# Reading a nanobody interface on a bacterial PH domain

The target, a PH domain-containing protein from Bacillaceae: MQVTTQQIKQMLKEDEQLLATRRCSLLTYIFTFTPRPGVLAATTERLMFVGDYLIQPGELVETYDYTTIQKFRLKRGLFYPRFSLKVKGDQVQFKYLSDSQPQAFIELVNAQRKHVR

The starting nanobody: QVQLQESGGGLVQAGGSLRLSCAASERLSSFAGMGWFRQGPGKEREFAAAILMDVRYTYYADSVKGRFTISRDNDKNTVYLQMNSLKPDDTAVYYCAAQRKRPSGTRFFLGGMNYWGQGTQVTVSS

Structure prediction before any mutation:
């Protein structure tokens, strides 16, 4: 079942607002050959990936506080554009599935990173 | 070296209530999520309830939804399971479990519990 914007909003903190979303697939070290479909959400405090689910939303949730992000950029050269996220000790990639404005998402997120610094 | 200690189990009549506690040896903010699993007589261990630490989200198995409530007290490093309207089928050993955060970010997935308590017995008589 696909996670919805309303379900993501219900997961946010009291003062946290959802700014933008992009449907994508998470690549993890455990699931490199089986990407996990879901939504990458930019909020006023963090990036958040919420996976699509079998029973209930939140079966897979990853959060990345903006202060821990070292680099967030678009990479090209394969079948899909990819968001590349460098965090302390990790690098995470999100395969783009159906999005017409990847650069706008990158710019929004990086503006939020500067704002919270 | 995370220690999880369950308490609050016991014998209760059908229709009754119990509150289980799970005290952690670390602050709850060091975990991505915590939860309760149970193992009834002759059954496999099954999920009951979980709470995520960095997002406002709680999980319940269908068999306990509406009757059980998971909550936390950050000051006491403790997670609770309030069990109401108990049935004989709820008889089980209840295990507290936790999933640790990574240093760079938080990943939670339901099947990724790293630490387990020793369990507390709940027996529901008819």
């Amino acid at each position: 079942m696909q996670v919805t914007t309303q379900q993501i909003k219900q997961m946010l903190k009291e003062d946290e607002q959802l700014l933008a979303t992009r449907r994508c697939s998470l690549l993890t070290y455990i699931f490199t050959f089986t990407p996990r479909p879901g939504v990458l959400a930019a909020t006023t405090e963090r990036l958040m990936f919420v996976g699509d689910y079998l029973i209930q939303p939140g079966e897979l949730v990853e959060t990345y506080d903006y202060t821990t992000i070292q680099k967030f950029r678009l990479k090209r050269g394969l079948f899909y554009p990819r968001f590349s996220l460098k965090v302390k000790g990790d690098q995470v990639q999100f395969k783009y599935l159906s999005d017409s404005q990847p650069q706008a998402f990158i710019e929004l997120v990086n503006a939020q990173r500067k704002h919270v610094r | 070296q995370v220690q999880l200690q369950e308490s609050g189990g016991g014998l209760v009549q059908a229709g009754g209530s119990l509150r289980l506690s799970c005290a952690a040896s670390e602050r709850l903010s060091s975990f991505a999520g915590m939860g309760w699993f149970r193992q009834g007589p002759g059954k496999e261990r099954e999920f009951a309830a979980a709470i995520l630490m960095d997002v406002r989200y709680t999980y319940y198995a269908d068999s306990v939804k509406g009757r059980f409530t998971i909550s936390r007290d950050n000051d006491k490093n403790t997670v609770y399971l309030q069990m109401n309207s108990l049935k004989p089928d709820d008889t089980a050993v209840y295990y507290c479990a936790a999933q640790r955060k990574r240093p760079s970010g938080t990943r939670f997935f339901l099947g990724g519990m790293n630490y387990w308590g020793q369990g507390t017995q709940v027996t529901v008589s008819s």

The site centered on a target strand running through Leu60, Val61, Glu62 and Thr63. The nanobody's CDR3 lay alongside it, making backbone hydrogen bonds as neighboring strands do in a sheet, and reached the target's Asp90. CDR2 covered the loop leading into that strand and a helix ending near the target's Met11. Residues are numbered sequentially along each chain, without an antibody numbering scheme.

All structures and binding changes here came from a computational model that assessed predicted interfaces, and none was measured. Each mutant was made from and compared with the parent, the best design up to that point.

## CDR2 and the end of the helix

The first mutant put tryptophan in place of Val55, histidine in place of Arg56 and histidine in place of Thr106. Val55 had rested on the target's Met11, while Arg56 bonded backbone to backbone with that methionine and touched the target's Glu14. Thr106 had paired with the backbone of the target's Thr63. Predicted affinity was far lower. The model could not place the mutant reliably, and no single edit could be blamed.

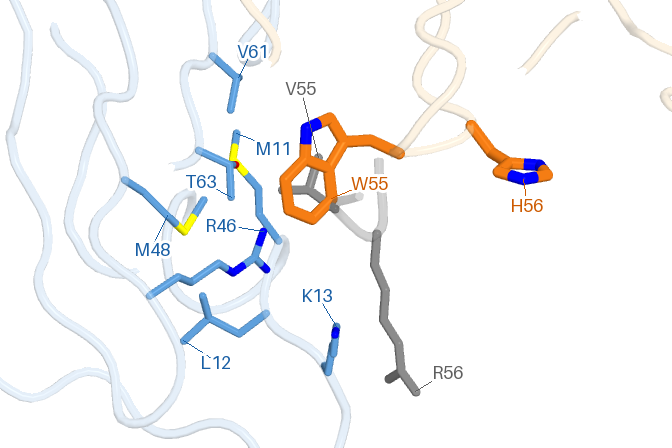
Tryptophan in place of Val55 and histidine in place of Arg56 near the target's Met11, Arg46 and Met48, with old side chains gray, new ones orange and target residues blue. Throughout, dashed lines are the polar contacts of just the one model drawn; the text counts only contacts that most of the models share.

Tyrosine in place of Arg56 came next, changing only the residue beside the target's Met11 and Glu14. This was a much poorer predicted binder, with no dependable pose. Tyrosine can make the same backbone bond in principle, so arginine's flexibility or its positive charge near the glutamate may have mattered.

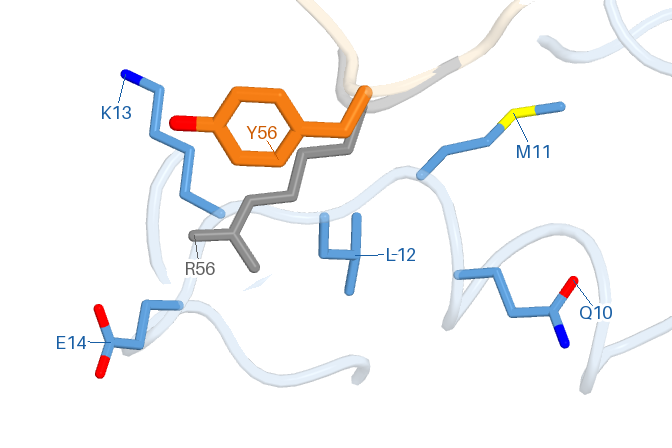
Tyrosine in place of Arg56, beside the target's Met11, Lys13 and Glu14.

## CDR3 along the strand

Phe108 hydrogen-bonded through its backbone to the target's Val61. With tyrosine in place of Phe108, predicted affinity was essentially unchanged, and the parent was kept. The backbone bond survived, and the added hydroxyl apparently neither helped nor interfered.

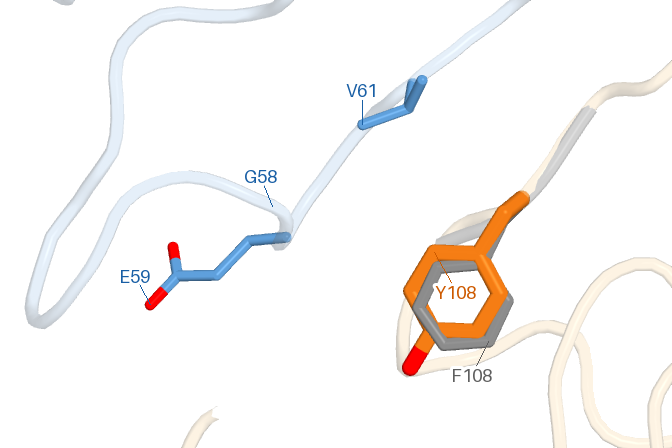
Tyrosine in place of Phe108, near the target's Glu59 and Val61.

Tyrosine in place of Arg107 altered a residue that touched the target's Thr28 and formed a salt bridge with its Glu62. The mutant came out behind in the prediction. Its position on the target was uncertain, but a neutral ring cannot form a salt bridge, which suggested that this acidic patch preferred a positive partner.

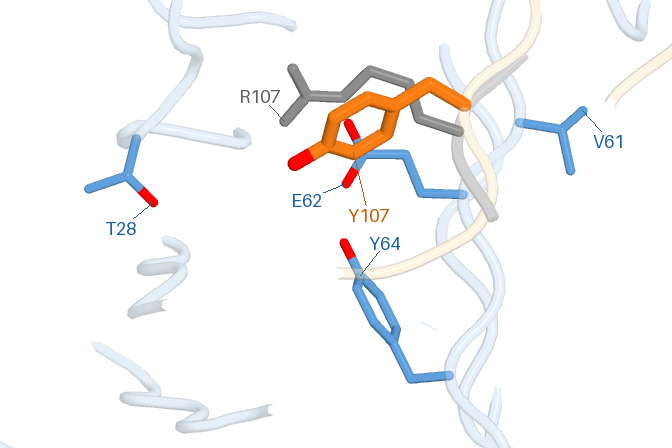
Tyrosine in place of Arg107, among the target's Thr28, Glu62 and Tyr64.

Another mutant combined aspartate in place of Thr58, proline in place of Thr106 and leucine in place of Phe108. Thr58 had only grazed the target's Gln56, whereas the other two paired with the backbone of the target's Thr63 and Val61. It fell far behind in the prediction and had no well-defined pose. Proline lacks a backbone NH and could have disrupted the strand pairing, although its effect was not isolated.

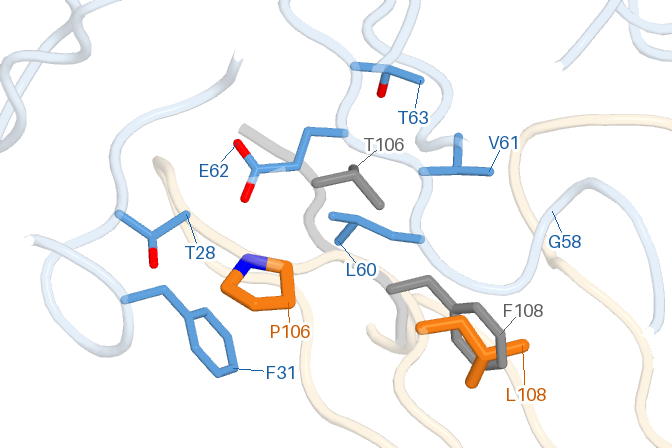
Proline in place of Thr106 and leucine in place of Phe108, overlaid on the parent's pose along the target's Val61, Glu62 and Thr63.

Lysine in place of Arg107 offered a different basic side chain at the contact with the target's Thr28 and Glu62. Predicted affinity was higher, and this mutant became the parent. Lys107 lay against the target's Glu62 and Tyr64 and formed a salt bridge with its Asp90. Meanwhile, the nanobody's Arg102 lost its own bridge to Asp90, and Ser104 lost contact with the target's Val87. Lysine's slimmer tip may have fitted the patch more easily while preserving the charge.

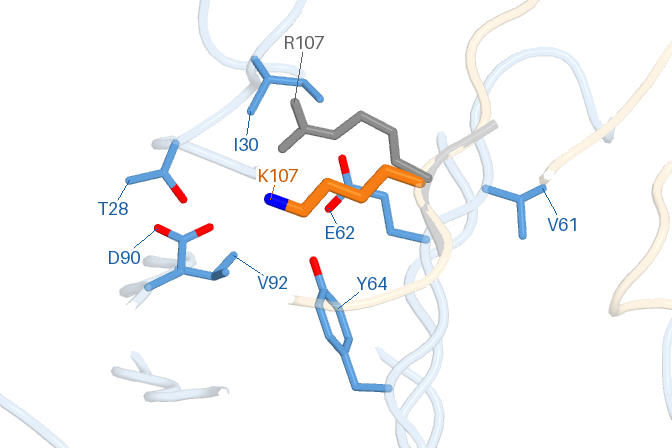
Lysine in place of Arg107, with the target's Glu62, Tyr64 and Asp90.

Gly105 made only glancing contact with the target's Thr63 and Tyr64. Phenylalanine in place of Gly105 gave a far poorer predicted binder. The model settled on no reliable arrangement, so the contacts could not explain the result in this parent.

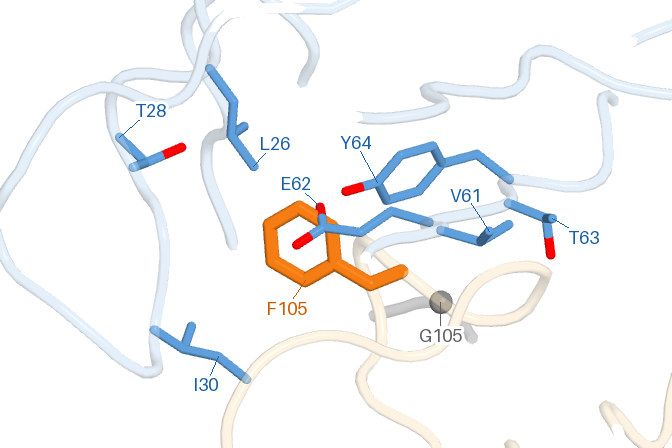
Phenylalanine in place of Gly105, overlaid on the parent's pose near the target's Glu62, Thr63 and Tyr64.

## Nonpolar contacts in both loops

Histidine in place of Tyr57 changed a CDR2 ring that lay across the target's Met11, Pro57 and Gly58 and hydrogen-bonded to the proline's backbone. Predicted affinity was much lower. With the pose unresolved, it was unclear why the smaller, more polar ring fared this way here.

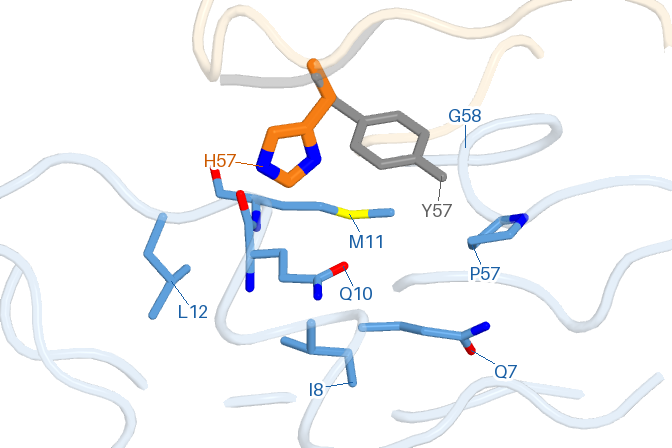
Histidine in place of Tyr57, overlaid on the parent's pose by the target's Met11, Pro57 and Gly58.

In CDR3, Phe109 nestled against the target's Tyr29, Phe31 and Leu60. The mutant with aspartate in place of Phe109 came out far behind in the prediction, and could not be positioned with confidence. Giving up those hydrophobic contacts plausibly cost more than this parent could recover elsewhere.

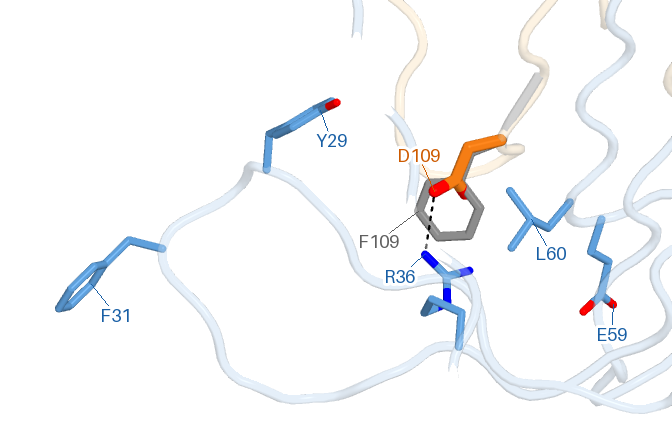
Aspartate in place of Phe109, near the target's Tyr29, Phe31, Arg36 and Leu60.

Glutamate in place of Val55, tryptophan in place of Lys107 and phenylalanine in place of Gly112 were then made together. Val55 had touched the target's Met11 and Met48, Lys107 had bridged to its Asp90, and Gly112 had no consistent partner. The result was a much poorer predicted binder with an uncertain pose. A charge beside the methionines or the loss of the lysine's charge could have hurt, but the edits were not separated.

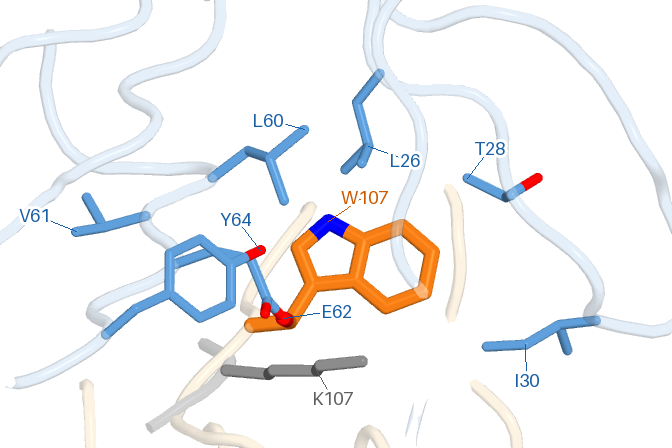
Tryptophan in place of Lys107, near the target's Thr28, Glu62 and Tyr64.

Leu110 both leaned on the target's Glu59 and bonded to its backbone. With phenylalanine in place of Leu110, predicted affinity was far lower. No trustworthy pose emerged, though the rigid ring may have made the pairing at this end of the strand harder to maintain.

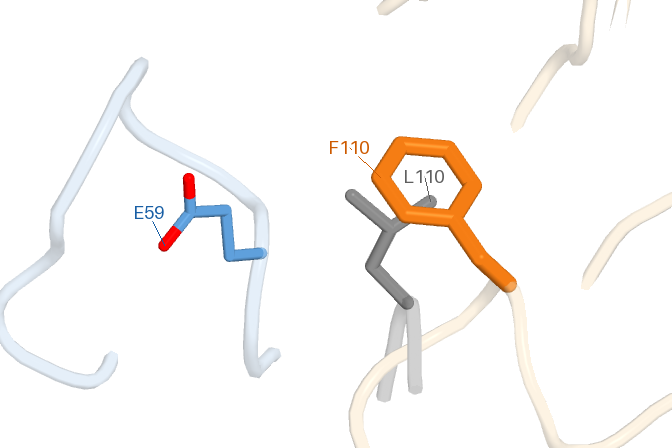
Phenylalanine in place of Leu110, beside the target's Glu59.

The next mutant carried tryptophan in place of Val55, asparagine in place of Arg102 and valine in place of Phe109. Val55 sat on the target's Met11 and Met48, Arg102 by now just brushed its Ile30, and Phe109 met its Tyr29, Phe31 and Leu60. The combination finished well behind in the prediction, again without a clear pose. Tryptophan might have crowded the methionines, but it was never tested alone.

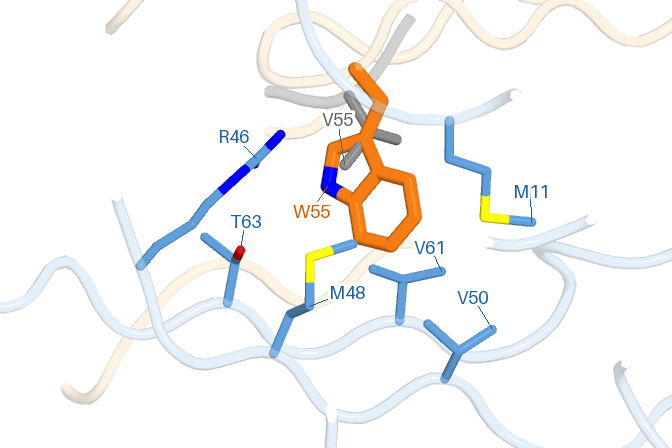
Tryptophan in place of Val55, among the target's Met11, Met48 and Val61.

## The target's loop and the start of its strand

Isoleucine in place of Tyr59 changed a nanobody residue that covered the target's Gln56, Gly58 and Glu59 and hydrogen-bonded to the glycine's backbone. This was a better predicted binder, and it became the parent. Ile59 kept the contacts with Gln56 and Gly58 but gave up Glu59 and the hydrogen bond. The contacts alone did not explain the gain, though a compact side chain may have let the loops sit together more comfortably.

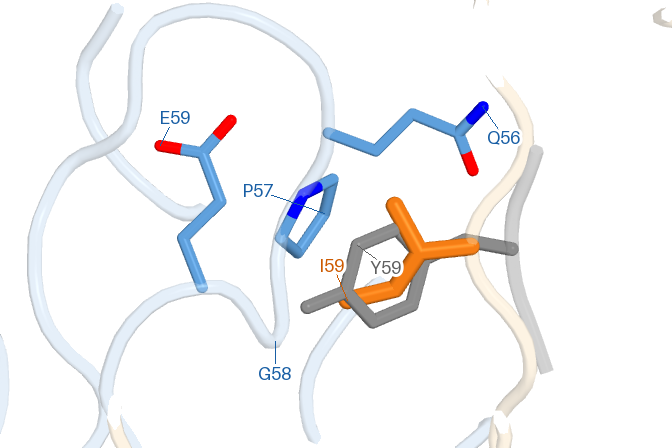
Isoleucine in place of Tyr59, against the target's Gln56, Gly58 and Glu59.

Aspartate in place of Phe109 was tried on this parent, where the phenylalanine touched only the target's Leu60. Predicted affinity was much lower. This time there was a clear pose, with Asp109 still against Leu60 and forming a salt bridge to the target's Arg36. Charged groups pay to shed water, and the bridge by itself apparently did not make up for that cost and the lost ring.

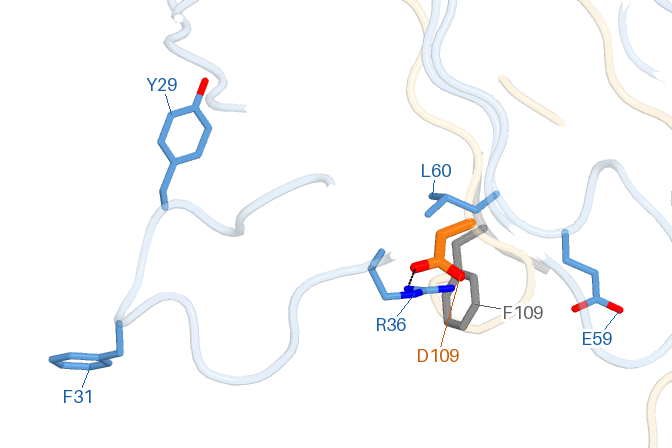
Aspartate in place of Phe109, with the target's Arg36 and Leu60.

Histidine in place of Tyr57, phenylalanine in place of Gly105 and aspartate in place of Phe109 were then combined. In the parent, Tyr57 lay on the target's Met11, Pro57 and Gly58, Gly105 skimmed its Thr63 and Tyr64, and Phe109 touched its Leu60. The mutant came out far ahead in the prediction, and all three edits were carried forward.

His57 touched the target's Met11 and Pro57 and hydrogen-bonded to the proline's backbone. Phe105 spread across the target's Glu62, Tyr64, Val87, Asp90 and Val92, while Asp109 bridged to its Arg36. The other charges rearranged too: Lys107 switched its salt bridge from the target's Asp90 to Glu62, and Arg102 regained Asp90.

Each of these edits had sharply lowered predicted affinity alone, although the histidine and phenylalanine were tested singly only before Ile59 arrived. Perhaps hydrophobic burial at position 105 compensated for its loss at 109, in a pose that also suited the new polar contacts. The credit belonged to the combination.

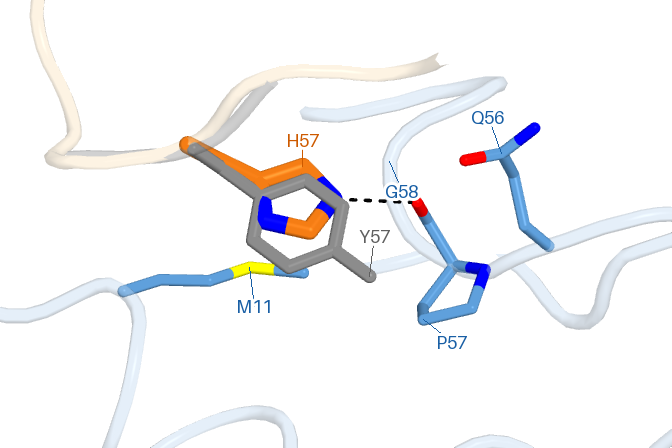
Histidine in place of Tyr57, beside the target's Met11, Pro57 and Gly58.

## CDR2 beside the target's Arg46

Asp54 hydrogen-bonded to the target's Arg46 through its own backbone. Glutamate in place of Asp54 left predicted affinity about level, so the parent stayed. Glu54 made the same bond, which presumably depended little on side-chain length.

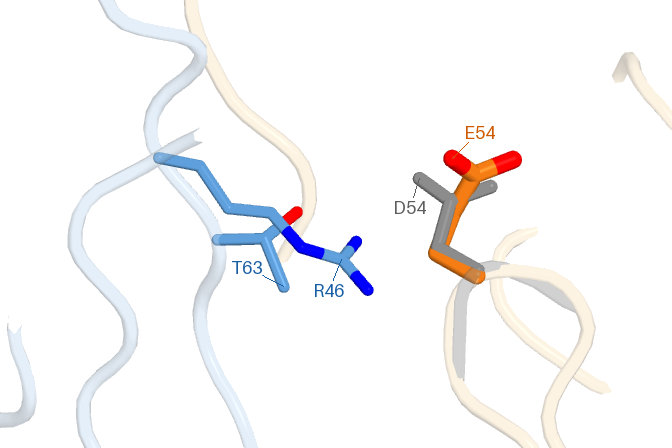
Glutamate in place of Asp54, near the target's Arg46 and Thr63.

## What this surface asks of a binder

The best design overall carried His57, Ile59, Phe105, Lys107 and Asp109. It was a far better predicted binder than the starting nanobody, and its interface was modelled with confidence.

Its sequence: QVQLQESGGGLVQAGGSLRLSCAASERLSSFAGMGWFRQGPGKEREFAAAILMDVRHTIYADSVKGRFTISRDNDKNTVYLQMNSLKPDDTAVYYCAAQRKRPSFTKFDLGGMNYWGQGTQVTVSS

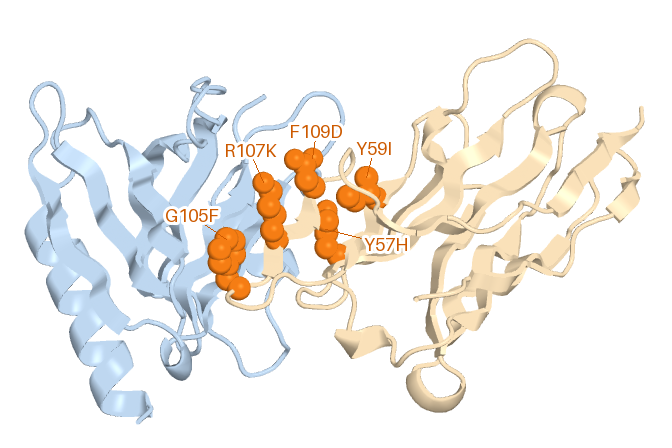
The final complex, with the target pale blue, the nanobody pale orange and side chains that differ from the start shown as orange spheres.

The predictions favored a CDR3 whose positions 106, 108 and 110 paired with the backbone of the target's Thr63, Val61 and Glu59. Threonine, phenylalanine or tyrosine, and leucine suited those positions, respectively. Positive side chains suited the target's Glu62 and Asp90, with lysine preferred at nanobody position 107 and arginine retained at 102.

In CDR2, the favored design kept a small hydrophobic residue at 55 and arginine at 56 beside the target's Met11, with a compact isoleucine at 59 against its loop. Either acidic residue served at 54. Histidine at 57, phenylalanine at 105 over the target's Tyr64, Val87 and Val92, and aspartate at 109 facing its Arg36 were favored only as a set.

The predictions argued against making those three edits singly, and against tyrosine at 56 or 107 and phenylalanine at 110. Tryptophan or glutamate at 55 and proline at 106 also looked risky, though they appeared only alongside other edits.